Q: What surface of the target does the binder cover?

A: The target is a bacterial DUF2141 domain-containing protein. The starting nanobody covers a largely hydrophobic patch of strands and neighbouring loops, plus part of the N-terminal segment. All structures and binding outcomes here are computed predictions rather than laboratory measurements.

Q: The target sequence is: MFAFAAWVGAAHGAQADSGLSSQINKEGGVIVKVTPRRLAPGAETWEFEVVFDTHTVALAGDPARFSVLVDAQGRTHSPLQWEGDPPGGHHRKGVLRFKPEPGRDGMIELRIEGVGGVPIRLFRWRLP

The starting nanobody, numbered sequentially along its chain, is: QVQLVESGGGLVQAGGSLRLSCAASGSIFSINARGWYRQAPGKQRELVAAITFLEVTFYADSVKGRFTISRDNAKNTVYLQMNSLKPGDTAVYYCNLIYYDMGRLHEYWGQGTQVTVSS

Modelled complex:
């Protein structure tokens, strides 16, 4: 029985590390690095810095339309916007902004879909 | 429990079309991905098409431009529109539903529907 975990397993790039450090996923010829920048309930927005880097894949689309945040209760939140480099290059850096979610402990998860032909990448953090 | 029910398979002449449906019922986690796979006699099961929660699609090279995957989340149903069918598309087609919950992969499969393309 067999392994379709590979296309969903490509999404297993998320680190099991606690804390709010950067996490990196290297799949589909694209390196994706995500760094939480603002996750406090009092912040105007929650922000994740995202860097896409590749030698071989044209980086297309609007990350706000192919990313979703999953909160500790399993609810999904769409980005408010992507503020960063435009599509078409081999290096894109910017910020995904979300409406803040007050008062939580547990796991949050940023999911990025479809970059470099990889169906889903998972980036997970434990909130204090 | 999740159960998947496939329909729409059958016999069709080369060049024809079929539309497969796969309805999911039971306790369905909303953040899921859906896929269609096929297995011909003597071959390993292969991915034909997949669609993510955000509706990003993926296709095997052999079916690009001929097949279209889509989903209706209100009906918990995934579809595969198969156009310009070739004898090489003959196989048992299986749908699946997958999701992550608490870091664990959950995977469910239908029982399959036969598609036969005559020349």

What happens with glutamine in place of the binder's Phe53, a CDR2 residue resting on target Thr76?

A: The mutation is predicted to be damaging, and the complex has no reliable pose. A flexible polar side chain may be a poor substitute for the ring.

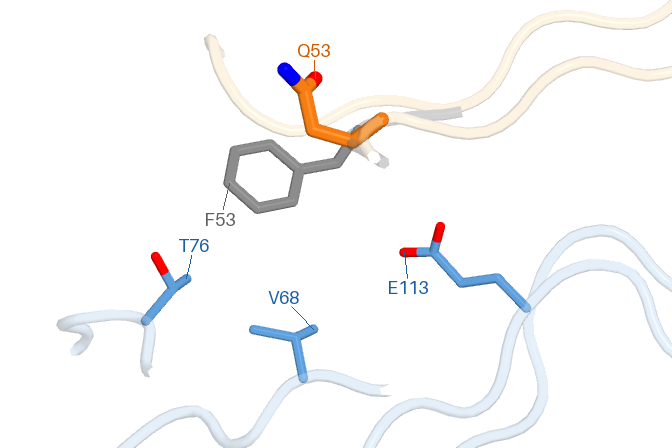
Glutamine in place of Phe53 near target Val68, Thr76 and Glu113, with the old side chain gray, the new one orange and target residues blue. Each close-up shows one of several predicted models, with close polar atoms joined by dashes; the text follows the consensus of the predictions, so the two can differ.

Q: And tryptophan in place of Phe53, at that same Thr76 contact?

A: This too is predicted to be damaging, with an uncertain pose. Aromatic character alone seems insufficient.

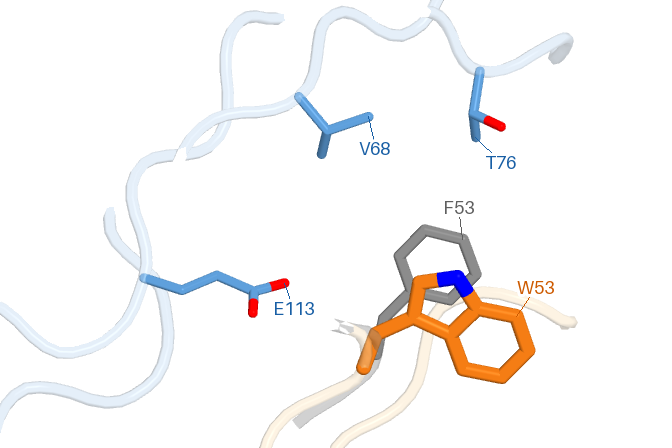
Tryptophan in place of Phe53, near target Val68, Thr76 and Glu113.

Q: What about isoleucine in place of Phe53?

A: Again the prediction is damaging, with no dependable pose. Together these variants suggest that phenylalanine's particular size and flat shape matter beside target Thr76. The starting design remains the parent sequence.

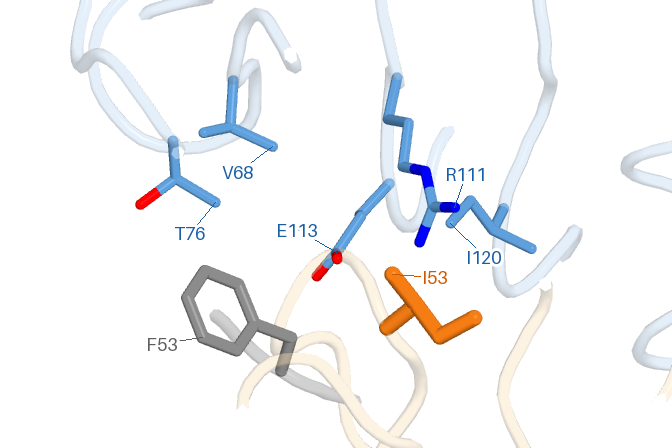
Isoleucine in place of Phe53, overlaid on the parent's pose near target Val68, Thr76 and Glu113.

Q: The binder's Phe58, in CDR2, lies against target Gly117, Val118 and Pro119. What does asparagine in its place do?

A: It is predicted to be strongly advantageous, and this variant becomes the parent sequence. Asn58 touches only Gly117, and the binder shifts. Its Ala33 and Ile98 leave target Trp7, while its Ile31, Ala33 and Val56 gain contacts with target Arg111, Ile120 and Phe66, respectively. Removing the ring may let the binder settle better onto the strands.

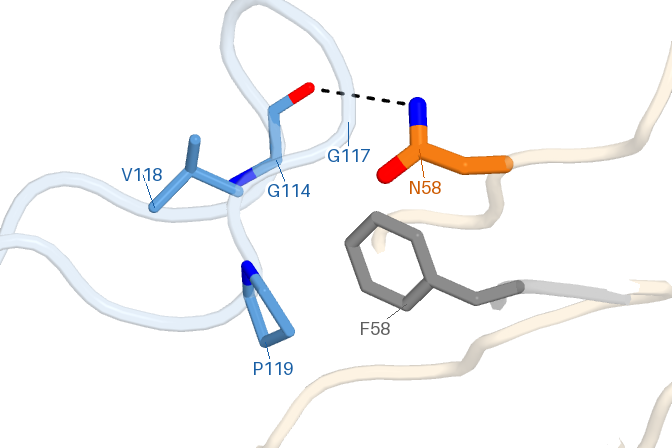
Asparagine in place of Phe58, near target Gly117, Val118 and Pro119.

Q: How does tyrosine fare in place of Val56, the CDR2 residue against target Phe66 and Glu113?

A: It is predicted to be severely damaging. No trustworthy pose emerges, perhaps because the ring needs more room than valine occupies.

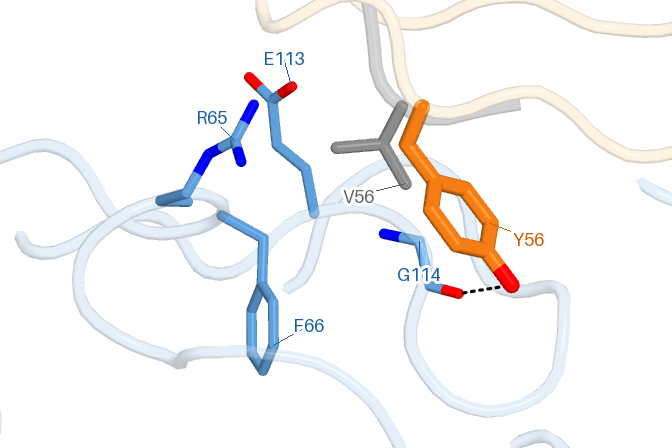
Tyrosine in place of Val56, near target Arg65, Phe66 and Glu113.

Q: In CDR3, Ile98 touches target Pro119 and Ile120, and Tyr100 touches target Ile120 and Leu122. What about tyrosine in place of Ile98 with glutamine in place of Tyr100?

A: The pair is predicted to be very damaging, leaving the pose unresolved. Crowding at 98 or lost hydrophobic contact at 100 could be responsible.

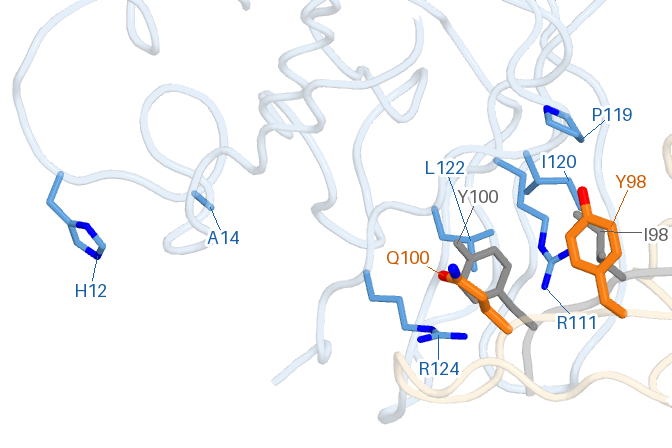
Tyrosine in place of Ile98 and glutamine in place of Tyr100, near target Pro119, Ile120 and Leu122.

Q: Ile31, in CDR1, meets target Val70, Thr76 and Arg111. What of tryptophan in place of Ile31, with methionine in place of Tyr100, the partner of target Ile120 and Leu122?

A: A strongly damaging effect is predicted, without a reliable pose. Added bulk at 31 and the missing ring at 100 are both plausible causes.

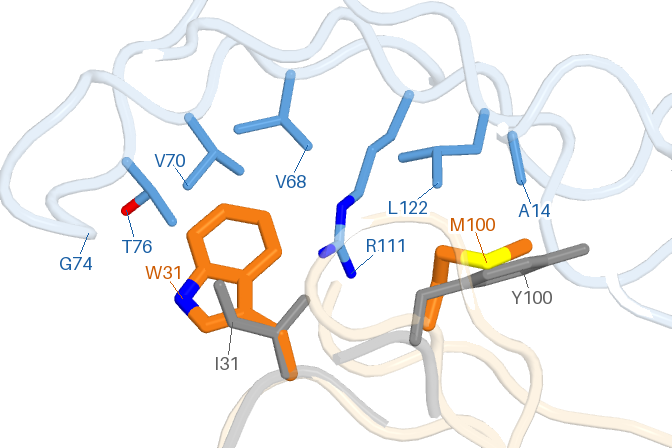
Tryptophan in place of Ile31 and methionine in place of Tyr100, overlaid on the parent's pose near target Val70, Thr76, Arg111 and Leu122.

Q: And valine in place of Ile98, beside target Pro119 and Ile120?

A: That is predicted to be highly damaging. The binder moves, and Val98 makes no consistent target contact. One carbon shorter, it probably cannot reach this hydrophobic surface.

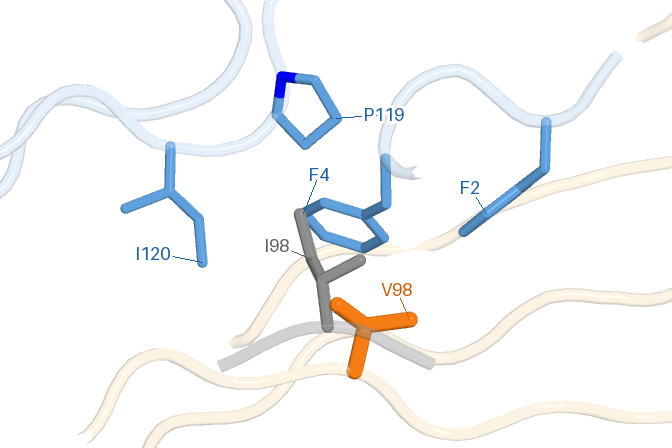
Valine in place of Ile98, with target Phe2, Phe4, Pro119 and Ile120.

Q: Leu105, in CDR3, leans on target Val8. How does threonine do in its place?

A: The variant is predicted to be severely damaging, and its pose is uncertain. Shorter and more polar, threonine likely covers the valine poorly.

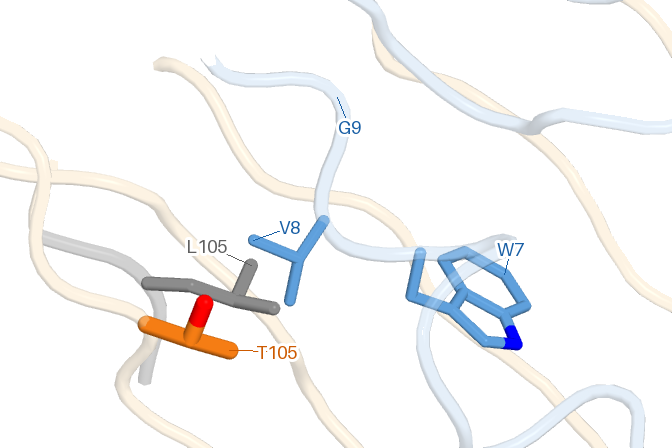
Threonine in place of Leu105, near target Trp7, Val8 and Gly9.

Q: Suppose tyrosine in place of Val56, at target Phe66 and Glu113, comes with serine in place of Gly103, a CDR3 residue grazing target Ala14, Glu109, Leu122 and Arg124?

A: Together they are predicted to be very damaging, with no settled pose. Tyr56 does that alone, so this says little about serine.

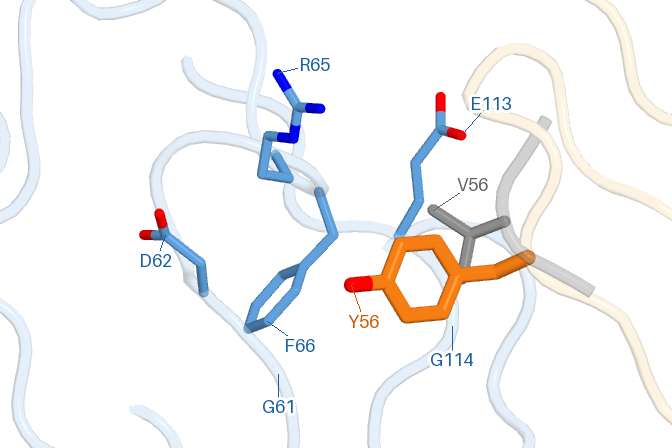
Tyrosine in place of Val56, near target Arg65, Phe66, Glu113 and Gly114.

Q: What about alanine in place of Ile31, at target Val70, Thr76 and Arg111, plus leucine in place of Met102, a CDR3 residue brushing target Arg124?

A: This combination is predicted to be strongly damaging and yields no dependable pose. Losing most of the side chain at 31 seems the likelier cause, though neither mutation is isolated.

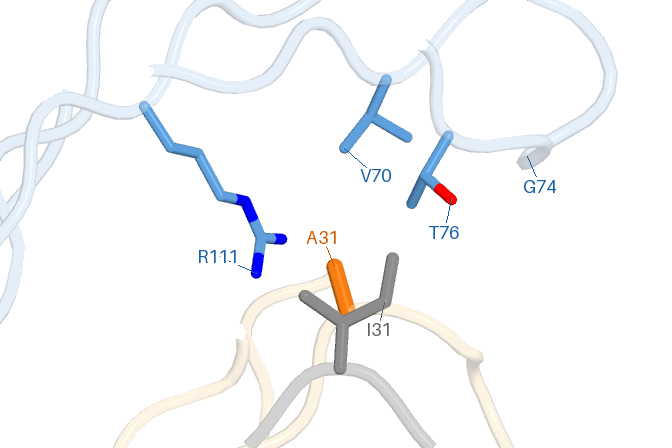
Alanine in place of Ile31, near target Val70, Thr76 and Arg111.

Q: Leu54, in CDR2, sits against target Phe66, Ser67, Val68 and Glu113, with a backbone hydrogen bond to Glu113. What does tryptophan in its place do?

A: It is predicted to be highly damaging. The binder finds no convincing position, plausibly because the large ring overfills a site that fits leucine.

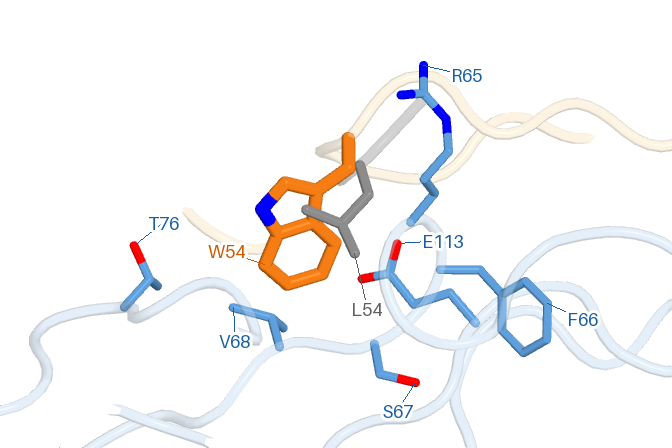
Tryptophan in place of Leu54, overlaid on the parent's pose near target Phe66, Ser67, Val68 and Glu113.

Q: And leucine in place of Ile31, against target Val70, Thr76 and Arg111, with arginine in place of Met102, near target Arg124?

A: These are predicted to be advantageous, and both enter the parent sequence. The pose shifts, and Leu31 keeps those contacts while adding a backbone hydrogen bond to Arg111. Arg102 only skims target Glu109 and Arg124. The new bond or some attraction to Glu109 may help, but the credit cannot be divided.

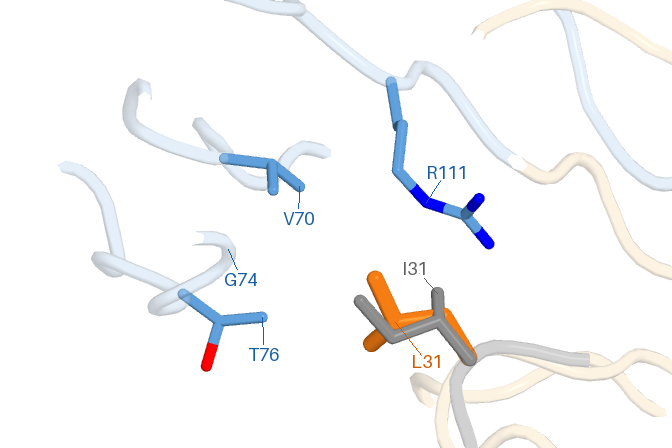
Leucine in place of Ile31, near target Val70, Thr76 and Arg111.

Q: Phe29, in CDR1, has no consistent target contact, while Ile98 touches target Pro119 and Ile120. What about serine in place of Phe29 and leucine in place of Ile98?

A: The prediction is advantageous, and the parent sequence takes both. In a shifted pose, Leu98 keeps those partners and also reaches target Val8, while Ser29 still makes no lasting contact. Leucine's branching, farther from the backbone, may suit this surface, although an indirect effect of serine remains possible.

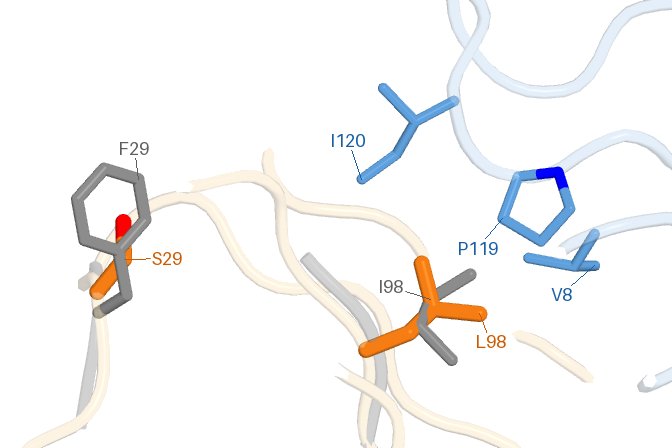
Leucine in place of Ile98 and serine in place of Phe29, with the old binder overlaid on the new pose and target Val8, Pro119 and Ile120 drawn.

Q: Consider lysine in place of Leu31, at target Val70, Thr76 and Arg111, with tryptophan in place of Leu54, at target Phe66, Ser67, Val68 and Glu113. What follows?

A: The variant is predicted to be severely damaging, with no reliable pose. Trp54 could suffice, given its earlier result, though lysine also brings positive charge near Arg111.

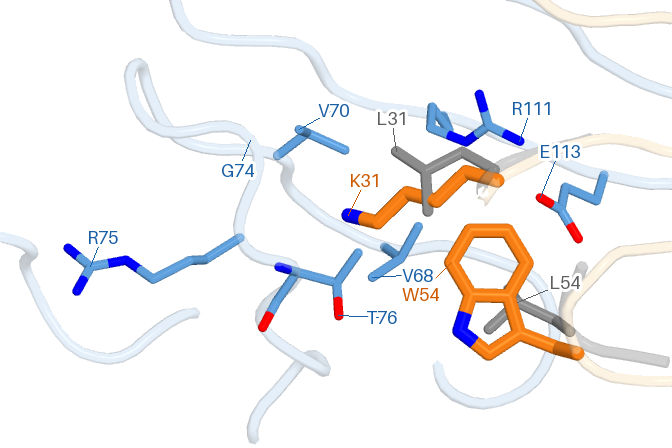
Lysine in place of Leu31 and tryptophan in place of Leu54, overlaid on the parent's pose near target Val68, Val70, Arg111 and Glu113.

Q: What about alanine in place of Leu54, at that same site, with leucine in place of Gly103, which grazes target Glu109, Leu122 and Arg124?

A: This is predicted to be damaging, though less severely. Ala54 keeps the backbone bond to Glu113 but loses the side-chain packing, and Leu103 only brushes Arg124. As the binder shifts, its Phe53 gains target Val68 and its Leu31 leaves target Thr76. An underfilled site at 54 is a plausible cause, but Leu103 may contribute.

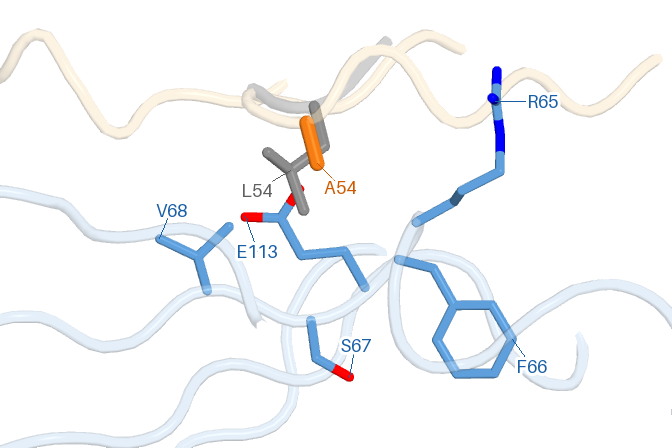
Alanine in place of Leu54, near target Phe66, Ser67, Val68 and Glu113.

Q: How does tryptophan alone fare in place of Leu31, which touches target Val70 and Thr76 and hydrogen-bonds to Arg111?

A: It is predicted to be very damaging, and the pose becomes uncertain. This supports excess bulk as a problem in the earlier Trp31 variant.

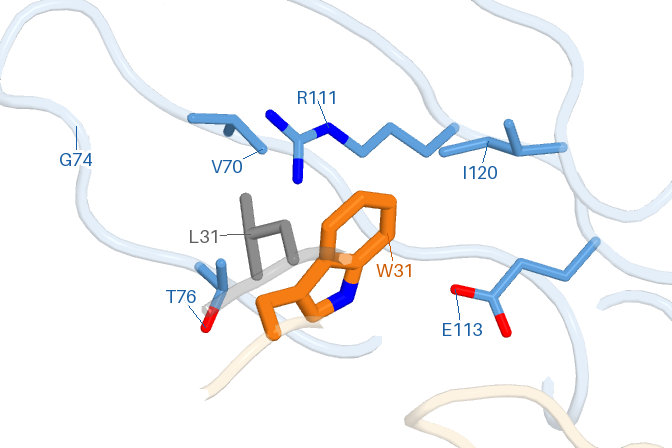
Tryptophan in place of Leu31, near target Val70, Thr76 and Arg111.

Q: And aspartate in place of Leu105, against target Val8?

A: A strongly damaging result is predicted, with no trustworthy pose. As with threonine, a shorter, more polar side chain seems ill suited to this hydrophobic partner.

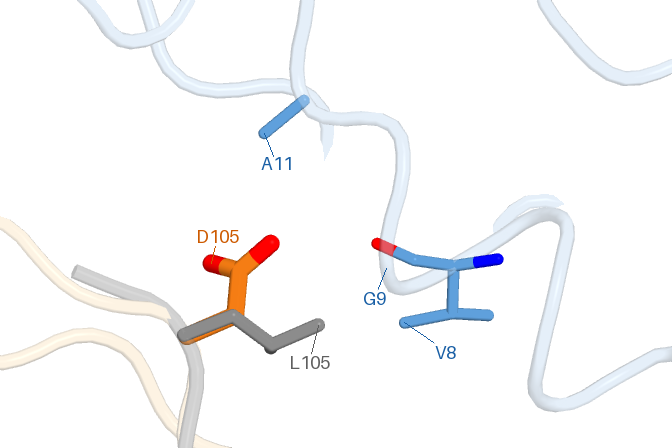
Aspartate in place of Leu105, overlaid on the parent's pose near target Val8, Gly9 and Ala11.

Q: Which design comes out best?

A: The one carrying Ser29, Leu31, Asn58, Leu98 and Arg102. It has a confidently modelled interface and is predicted to be strongly advantageous relative to the start.

Its sequence is: QVQLVESGGGLVQAGGSLRLSCAASGSISSLNARGWYRQAPGKQRELVAAITFLEVTNYADSVKGRFTISRDNAKNTVYLQMNSLKPGDTAVYYCNLLYYDRGRLHEYWGQGTQVTVSS

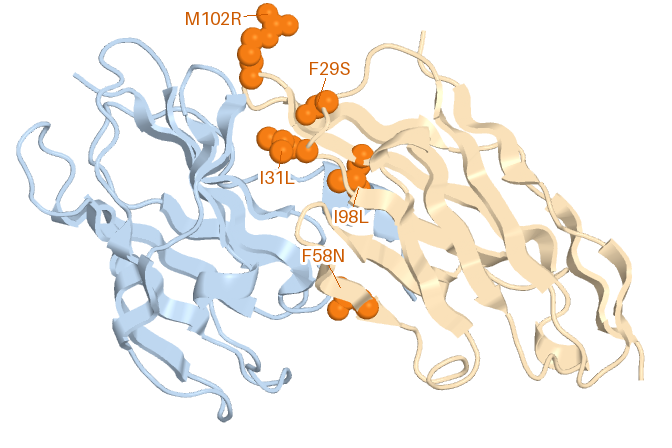
The final complex, with the target pale blue, the binder pale orange and side chains that differ from the start as orange spheres.

Q: What does this target want from a binder?

A: The predictions favor closely fitted hydrophobic side chains around a few hydrogen bonds. In CDR2, the binder's Thr52 and the backbones of Phe53 and Leu54 bond to target Glu113. Phenylalanine suits 53 beside target Thr76, leucine suits 54 against target Phe66 and Val68, and compact valine suits 56. At 58, the smaller, polar asparagine is favored over phenylalanine.

In CDR1, the binder's Leu31 covers target Val70 and Thr76 and bonds to Arg111 through its backbone, while its Ala33 meets target Ile120. In CDR3, Leu98, Tyr100 and Leu105 together cover the target's Val8, Pro119, Ile120 and Leu122.

The predictions argue against large rings at binder positions 31, 54 and 56, shortening at 98, and short polar or charged residues at 105. Shrinking 31 or 54 and replacing Tyr100 also look unfavorable, though that evidence comes only from paired mutations.